Recognition of an HTH-type transcriptional regulator by a minibinder

A glutamate set among phenylalanines, tyrosines and leucines was the most distinctive residue of the helical binding site on this target, an HTH-type transcriptional regulator from Bacillales. The binder, 63 residues long, met the site mainly through its first two helices. All structures and changes in binding described here came from computation rather than experiment.

Target sequence: MKREGIGELDLELTPRMQLQRRMIDAIAQTMDLYGANYSFGQLYGIMFFEDRPMTLEEMKHMMSMSKSNMSYGVRSLISSGMVTKLTEKQDRKDLYMAETDFFRAFRSFFTMKLQREIDVMNEALEHVLPGLQELLEEAELSEDERERCLIDYAKIQHAVEFYQSLQQFVDELRVGDILPYKGGA

Starting binder: SLQELVNRILSTFRDMLRAGYDDFIDLFSLMEEFIRLGWMEQDVESLRELERRMREILEEARQ

The predicted pose of the binder on its target:
Amino acid sequence: MKREGIGELDLELTPRMQLQRRMIDAIAQTMDLYGANYSFGQLYGIMFFEDRPMTLEEMKHMMSMSKSNMSYGVRSLISSGMVTKLTEKQDRKDLYMAETDFFRAFRSFFTMKLQREIDVMNEALEHVLPGLQELLEEAELSEDERERCLIDYAKIQHAVEFYQSLQQFVDELRVGDILPYKGGA
Amino acid sequence: SLQELVNRILSTFRDMLRAGYDDFIDLFSLMEEFIRLGWMEQDVESLRELERRMREILEEARQ
Repeated sequence: MKREGIGELDLELTPRMQLQRRMIDAIAQTMDLYGANYSFGQLYGIMFFEDRPMTLEEMKHMMSMSKSNMSYGVRSLISSGMVTKLTEKQDRKDLYMAETDFFRAFRSFFTMKLQREIDVMNEALEHVLPGLQELLEEAELSEDERERCLIDYAKIQHAVEFYQSLQQFVDELRVGDILPYKGGA
Repeated sequence: SLQELVNRILSTFRDMLRAGYDDFIDLFSLMEEFIRLGWMEQDVESLRELERRMREILEEARQ
């Protein structure tokens, strides 16, 4: 496993490129703190500073990463809004571009993280609530187990209202109503 | 009620973001605390304290 930071790449880099590399590492560490793969954060950082459309082959070369893992990483960054697949192609190869407004990229990542939690919880609720209702209808259910099912049902039913409210909040974030643009005029 | 408090806290998150609060590490931490307190623990007292803390942040951001 190769270490990041002051390794072999730092020794060959110009002072500007060394500063750039440290910022890329900071971006990757920040994304890792919020559950993103560290290497995918590095990829975004590299694309951010390259500031041009790139092919998967170019990204693979710069990252020393397998093509299949690179493709997965790019799809992950697209789903979070940090990278866009362009309609233009280069020699029949797809082109990708990083979101250049760093704060907009992080707002999209925040929104995506919340939406993933909502989706996971709603999927579980769709199975658990009907399951508890079916148990409560069983003639063989003991009185003690019935009481426990009722307590569980009430607690989990409250989660439905909670995640409905959270979904409305996330929907508002997506339309940009409540997040001011800080870029420029 | 608990759900009214949940909705008030979400409104406070909206206001913080509209006021330009951009410490996303803190925003993530506050959101994780909110989710835990709001449905998992259903802890009304701790939710009121969270709301108070968030309103202090909001007032600072508006200055």

Each candidate carried substitutions in the parent sequence, meaning the best binder up to that point.

1. For this binder, Leu2Ile/Phe34Tyr was predicted to be roughly binding-neutral. Binder position 2 still lay against target His158, and position 34 against target Phe162. These conservative exchanges preserved the packing but were not retained.

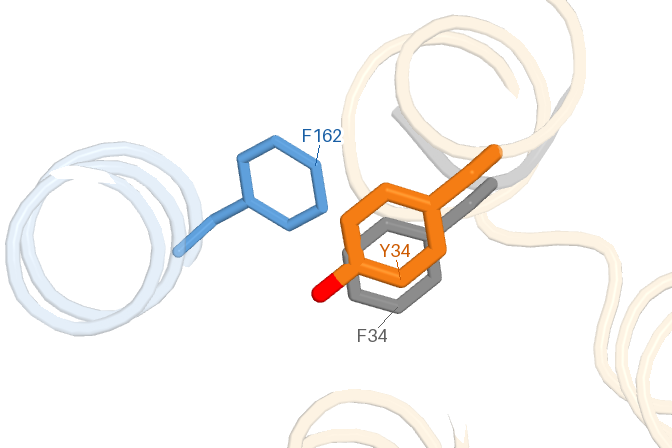
Binder Phe34Tyr beside target Phe162, with the old side chain gray, the new one orange and the target blue. The close-ups each come from a single predicted structure, whose polar contacts are dashed; the text follows the consensus of the predictions, so the two can differ.

2. The Leu10His/Arg14Lys/Phe28Leu variant was expected to bind far worse. In the parent, Leu10 touched target Ser165, Leu166 and Phe169, Arg14 formed a salt bridge with target Glu172, and Phe28 met target Tyr34, Phe109 and Phe110. The variant could not be placed reliably, and no single substitution could be blamed.

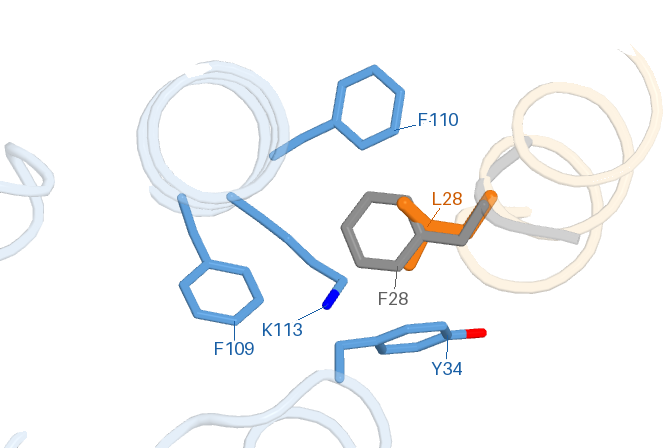
Phe28Leu with target Tyr34, Phe109, Phe110 and Lys113.

3. In the Gln3Arg/Phe28Asn variant, predicted recognition was far poorer, and no dependable complex emerged. Binder Gln3 had hydrogen-bonded to target Ser165. Losing that bond may have mattered, as may exchanging the ring at binder position 28 for a small amide amid aromatic neighbors.

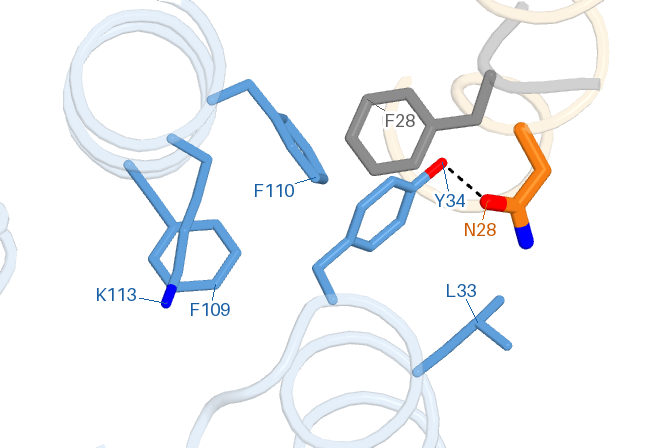
Phe28Asn with target Leu33, Tyr34, Phe109 and Phe110.

4. In brief, the prediction for Leu10Ile/Gly20Trp/Ile35Asn was far worse. Binder Leu10 and Ile35 had both contacted target Leu166, while the binder's loop residue Gly20 grazed target Pro180. The new arrangement was uncertain, leaving altered branching, loop bulk and added polarity all as possible causes.

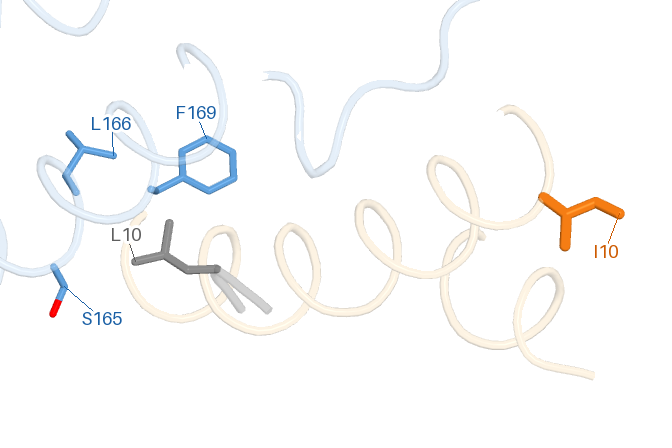
Leu10Ile laid onto the parent's pose, with target Ser165, Leu166 and Phe169.

5. The main point about Phe24Leu/Glu32Leu was that it weakened the modelled interaction. Binder Leu24 settled against target Phe103 and Phe106, which the phenylalanine had only brushed, while position 32 lost its marginal contact with target Lys113. These contacts did not readily explain the decline.

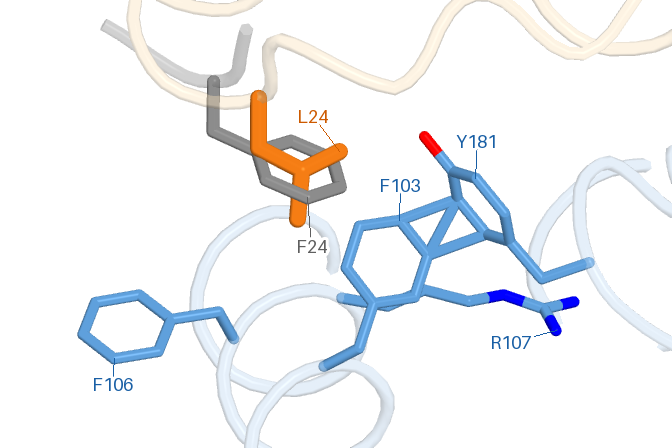
Phe24Leu with target Phe103, Phe106, Arg107 and Tyr181.

6. For this binder, Phe13Gln/Leu27Phe/Phe28Glu greatly hindered predicted binding, leaving no trustworthy placement. Binder Phe13 had rested on target Phe169, whereas binder Leu27 had no regular partner. Replacing two interface rings with polar groups, one of them charged, probably suited this hydrophobic surface poorly.

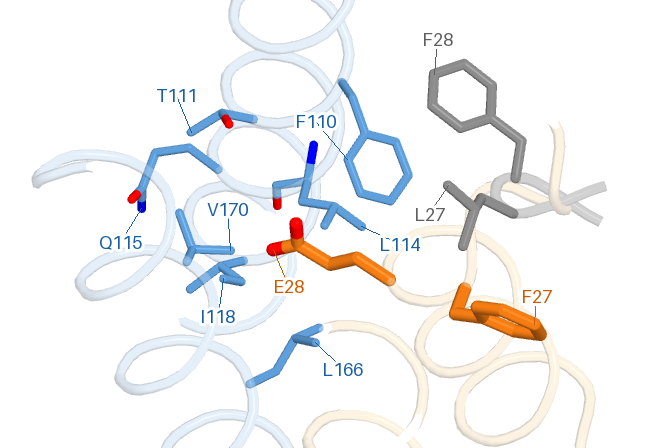
Phe28Glu and Leu27Phe laid onto the parent's pose, with target Phe110, Leu114 and Leu166.

7. The Val6Met/Gly38Leu/Gln42Asn variant was computed to bind far worse. Binder Val6 had touched target Phe162, binder Gln42 had touched target His158, and binder Gly38 had skimmed both. Longer side chains at 6 and 38 may have crowded this patch, although the variant's geometry remained unresolved.

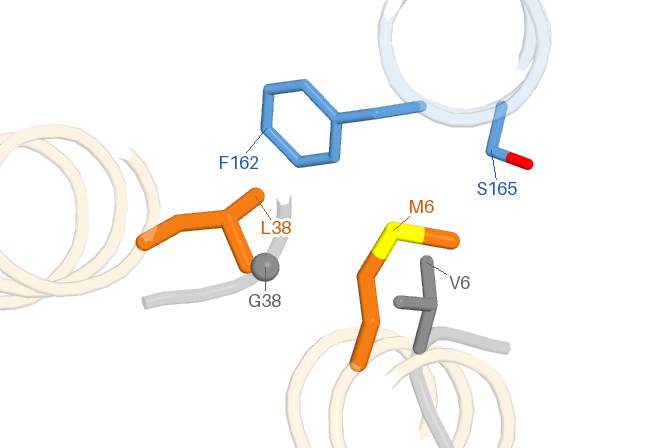
Val6Met and Gly38Leu with target Phe162 and Ser165.

8. In the Val6Ile/Gln42Pro variant, predicted recognition was better. Both positions kept their target partners, Phe162 and His158. Binder Leu17, Ile35 and Met40 gained contacts with target Leu173, Glu117 and Lys155, respectively, although binder Asn7 and Trp39 lost hydrogen bonds. Isoleucine may have filled space more fully, or proline may have stiffened the loop. This candidate became the parent sequence.

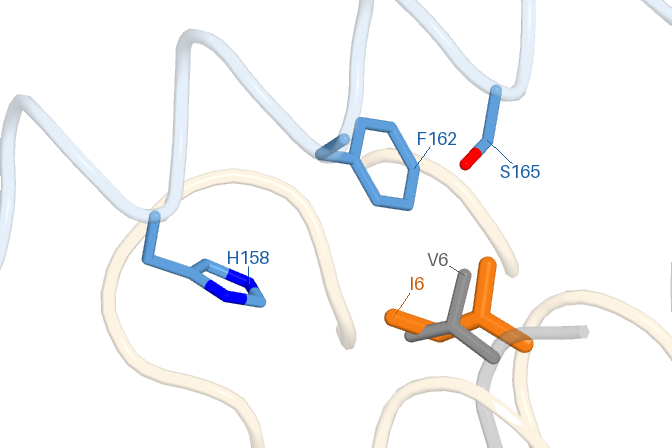
Val6Ile with target His158, Phe162 and Ser165.

9. The computed verdict on Leu10Tyr/Glu41Asn was far worse. Binder Tyr10 kept the leucine's partners and added a hydrogen bond to the backbone of target Leu166, but binder Leu2, Gln3 and Ile6 lost contacts, suggesting that the larger ring displaced the start of the first helix. Binder position 41 also gave up its salt bridge with target Lys155.

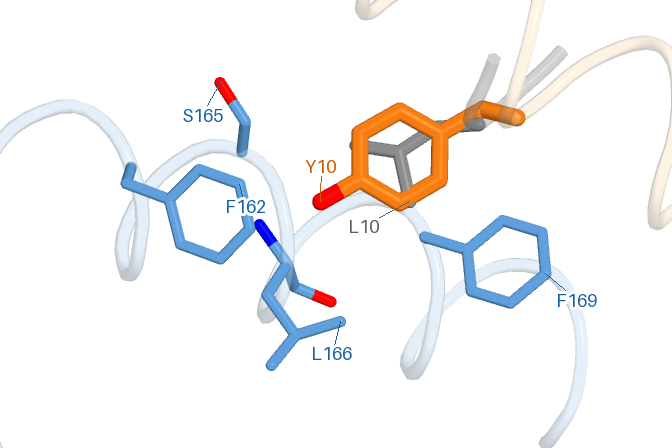
Leu10Tyr with target Phe162, Ser165, Leu166 and Phe169.

10. What mattered about Glu32Met/Leu37Glu/Met40Arg was that it weakened the predicted interaction. Binder position 40 traded packing against target Lys155 for a salt bridge with target Glu117. Binder Met32 scarcely reached target Leu114, and position 37 remained without a partner. The new ion pair apparently did not repay the packing lost here and elsewhere.

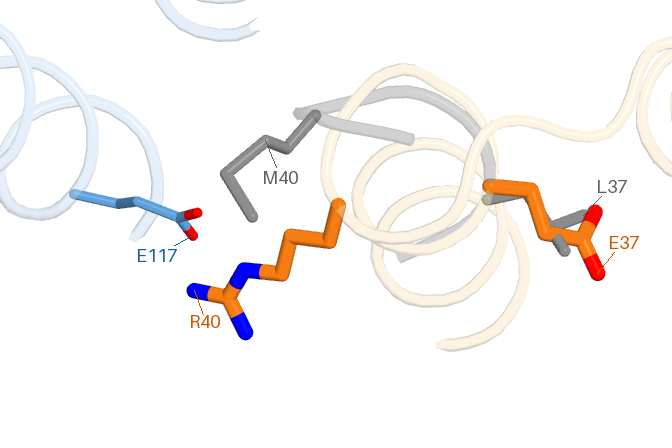
Met40Arg and Leu37Glu with target Glu117, the old binder laid onto the new pose.

11. For this binder, Leu17Phe/Phe28His was approximately neutral in modelled binding. Binder His28 kept target Tyr34 and Lys113 but relinquished Phe109 and Phe110, while binder Phe17 reached target Phe106 and Phe110. One ring may have compensated for the other. The parent sequence was unchanged.

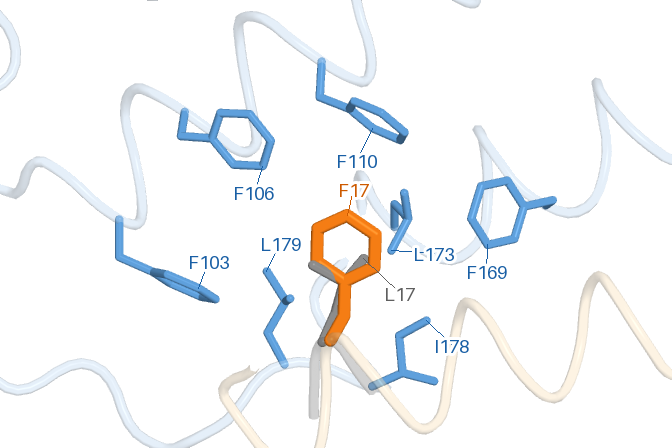
Leu17Phe with target Phe106, Phe110, Leu173 and Ile178.

12. The Gln3Arg/Ile25Trp/Ile35Met variant was expected to bind worse. Binder Arg3 lost the hydrogen bond to target Ser165. Binder position 25 moved from target Tyr34 to Thr30, forfeiting a backbone hydrogen bond. Binder Met35 kept the isoleucine's partners and added target Leu114, which seemingly did not offset the losses.

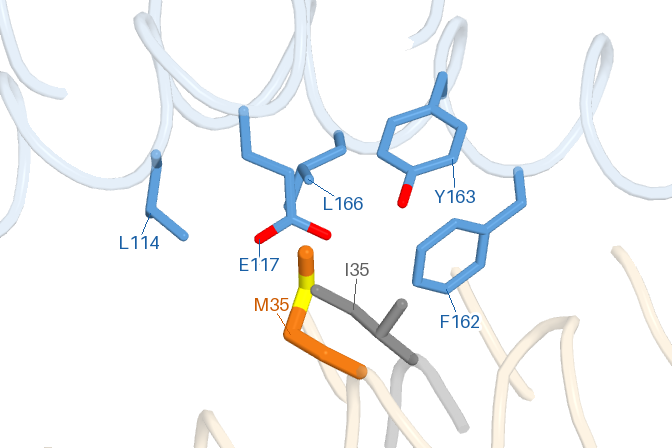
Ile35Met with target Leu114, Glu117, Phe162 and Leu166.

13. In the Phe28Tyr/Ile35Asn/Pro42His variant, computed recognition was much poorer. Binder Tyr28 hydrogen-bonded to the target's Lys113 and Tyr34 backbone, and binder His42 still met target His158. Binder Asn35 bonded to target Glu117 but abandoned Phe162 and Leu166. The added polar bonds were plausibly a poor exchange for that hydrophobic cover.

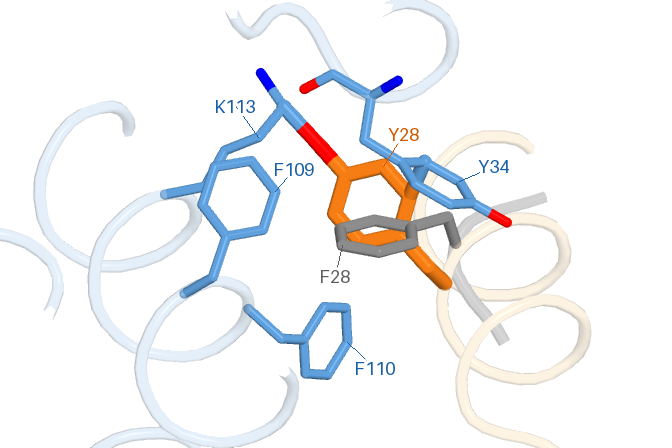
Phe28Tyr with target Tyr34, Phe109, Phe110 and Lys113.

14. In a word, the prediction for Phe28His/Glu32Asp/Ile35Tyr was better. Binder Tyr35 gave up target Leu166 but stayed against Glu117 and Phe162, now hydrogen-bonding to the glutamate. A ring bearing a hydroxyl seemed well matched to this mixed patch. Binder His28 left the target's phenylalanines, stayed on its Tyr34 and bonded to its Leu33 backbone. Binder Asp32, like the glutamate before it, made no lasting contact. The credit could not be apportioned, and all three substitutions entered the parent sequence.

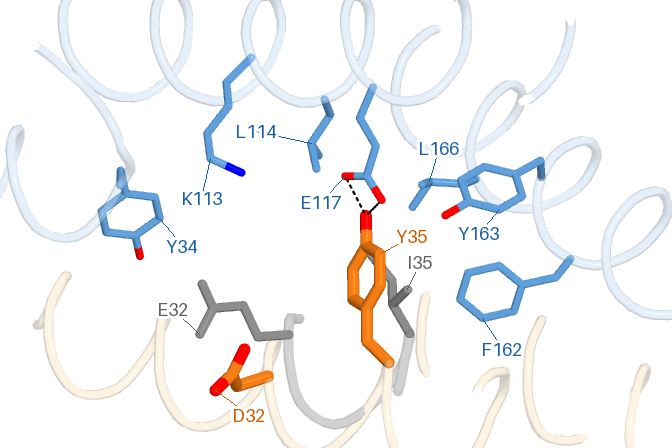
Ile35Tyr and Glu32Asp with target Lys113, Leu114, Glu117 and Phe162.

15. The essential finding for Asn7Tyr/Tyr35Arg was that it greatly weakened the modelled interaction. Binder Arg35 retained the tyrosine's packing and formed a salt bridge with target Glu117, but lay near target Lys113, whose like charge probably opposed it. Binder position 7 also lost its hydrogen bond to target Ser165.

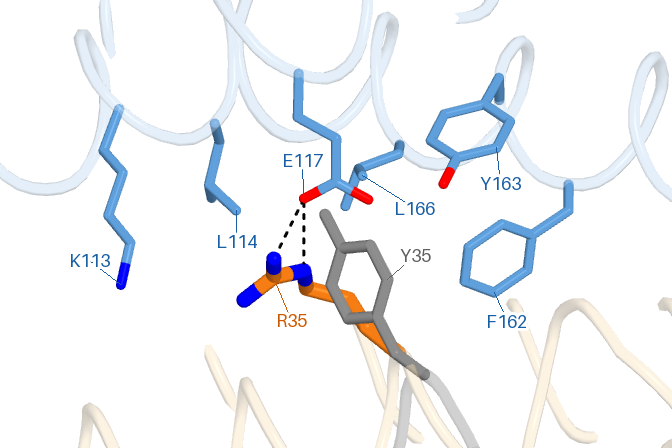
Tyr35Arg with target Lys113, Glu117 and Phe162.

16. For this binder, Leu2Thr/Ala19Val/Met31Phe hindered predicted binding. Binder Thr2 only grazed target His158, where leucine had packed, and position 19 still had no steady partner. Binder Phe31 kept target Phe110 and added Leu114, while binder Trp39 exchanged target Ala159 for Tyr163. Either the reduced packing at position 2 or this rearrangement could have been responsible.

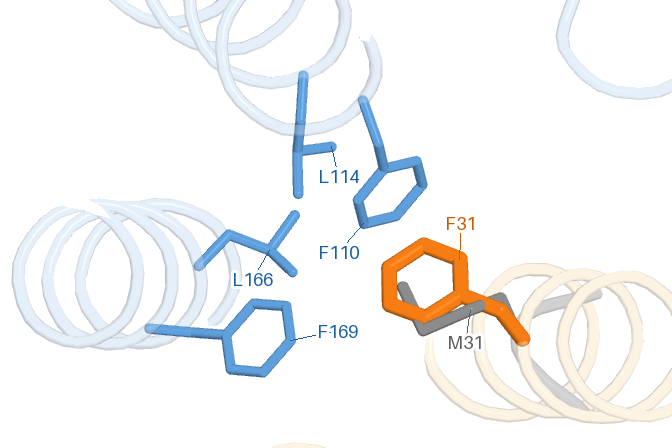
Met31Phe with target Phe110, Leu114, Leu166 and Phe169.

17. The Leu17Ala/Arg18Gln/Leu27Val variant was predicted to bind far worse, with no reliable orientation. Binder Leu17 had contacted target Phe110 and Leu173, binder Arg18 had bonded to the backbone of target Glu172, and binder Leu27 had brushed target Tyr34 and Phe106. Shortening all three probably removed both packing and polar reach.

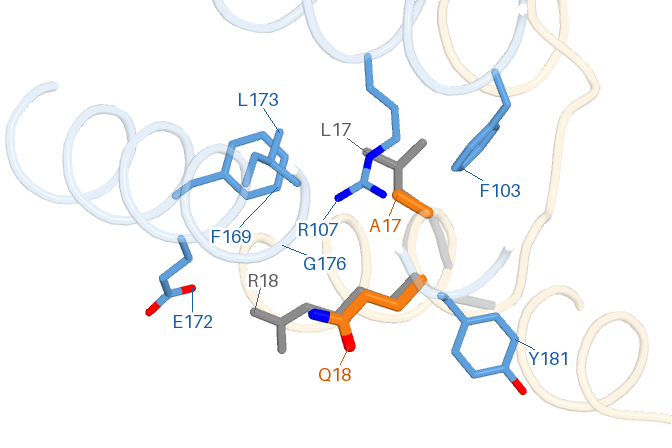
Leu17Ala and Arg18Gln laid onto the parent's pose, with target Phe169, Glu172 and Leu173.

The best design was candidate 14, which carried Val6Ile/Phe28His/Glu32Asp/Ile35Tyr/Gln42Pro relative to the start. It was predicted to bind far better than the starting binder, through a confidently modelled interface.

Final binder: SLQELINRILSTFRDMLRAGYDDFIDLHSLMDEFYRLGWMEPDVESLRELERRMREILEEARQ

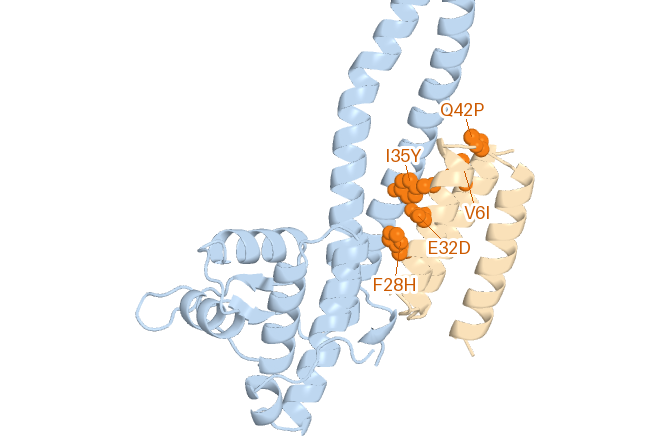
The final complex, with the target pale blue, the binder pale orange and side chains differing from the start as orange spheres.

The predictions favored a closely fitted hydrophobic face. On the binder's first helix, this meant aliphatic residues at 2 and 6 against target His158 and Phe162, Leu10 and Phe13 against target Phe169, and Leu17 against target Phe110 and Leu173. Alongside, binder Gln3 and Asn7 supplied amides for target Ser165, and binder Arg14 and Arg18 engaged target Glu172.

On the second helix, the favored binder placed Phe24 and Met31 among the target's phenylalanines, and Phe34 and Trp39 against target Phe162. It also carried rings capable of hydrogen bonding, His28 by target Leu33 and Tyr34, and Tyr35 by target Glu117, with Pro42 in the following loop.

Because substitutions always came in groups, the cautions remained inferences. The predictions disfavored candidates that replaced binder Leu10, shortened Leu17, removed the ring at 28, enlarged Gly38, or put asparagine or arginine at 35. At target Glu117, they favored a neutral hydrogen-bond donor that also packed on the neighboring aromatic surface over an added salt bridge.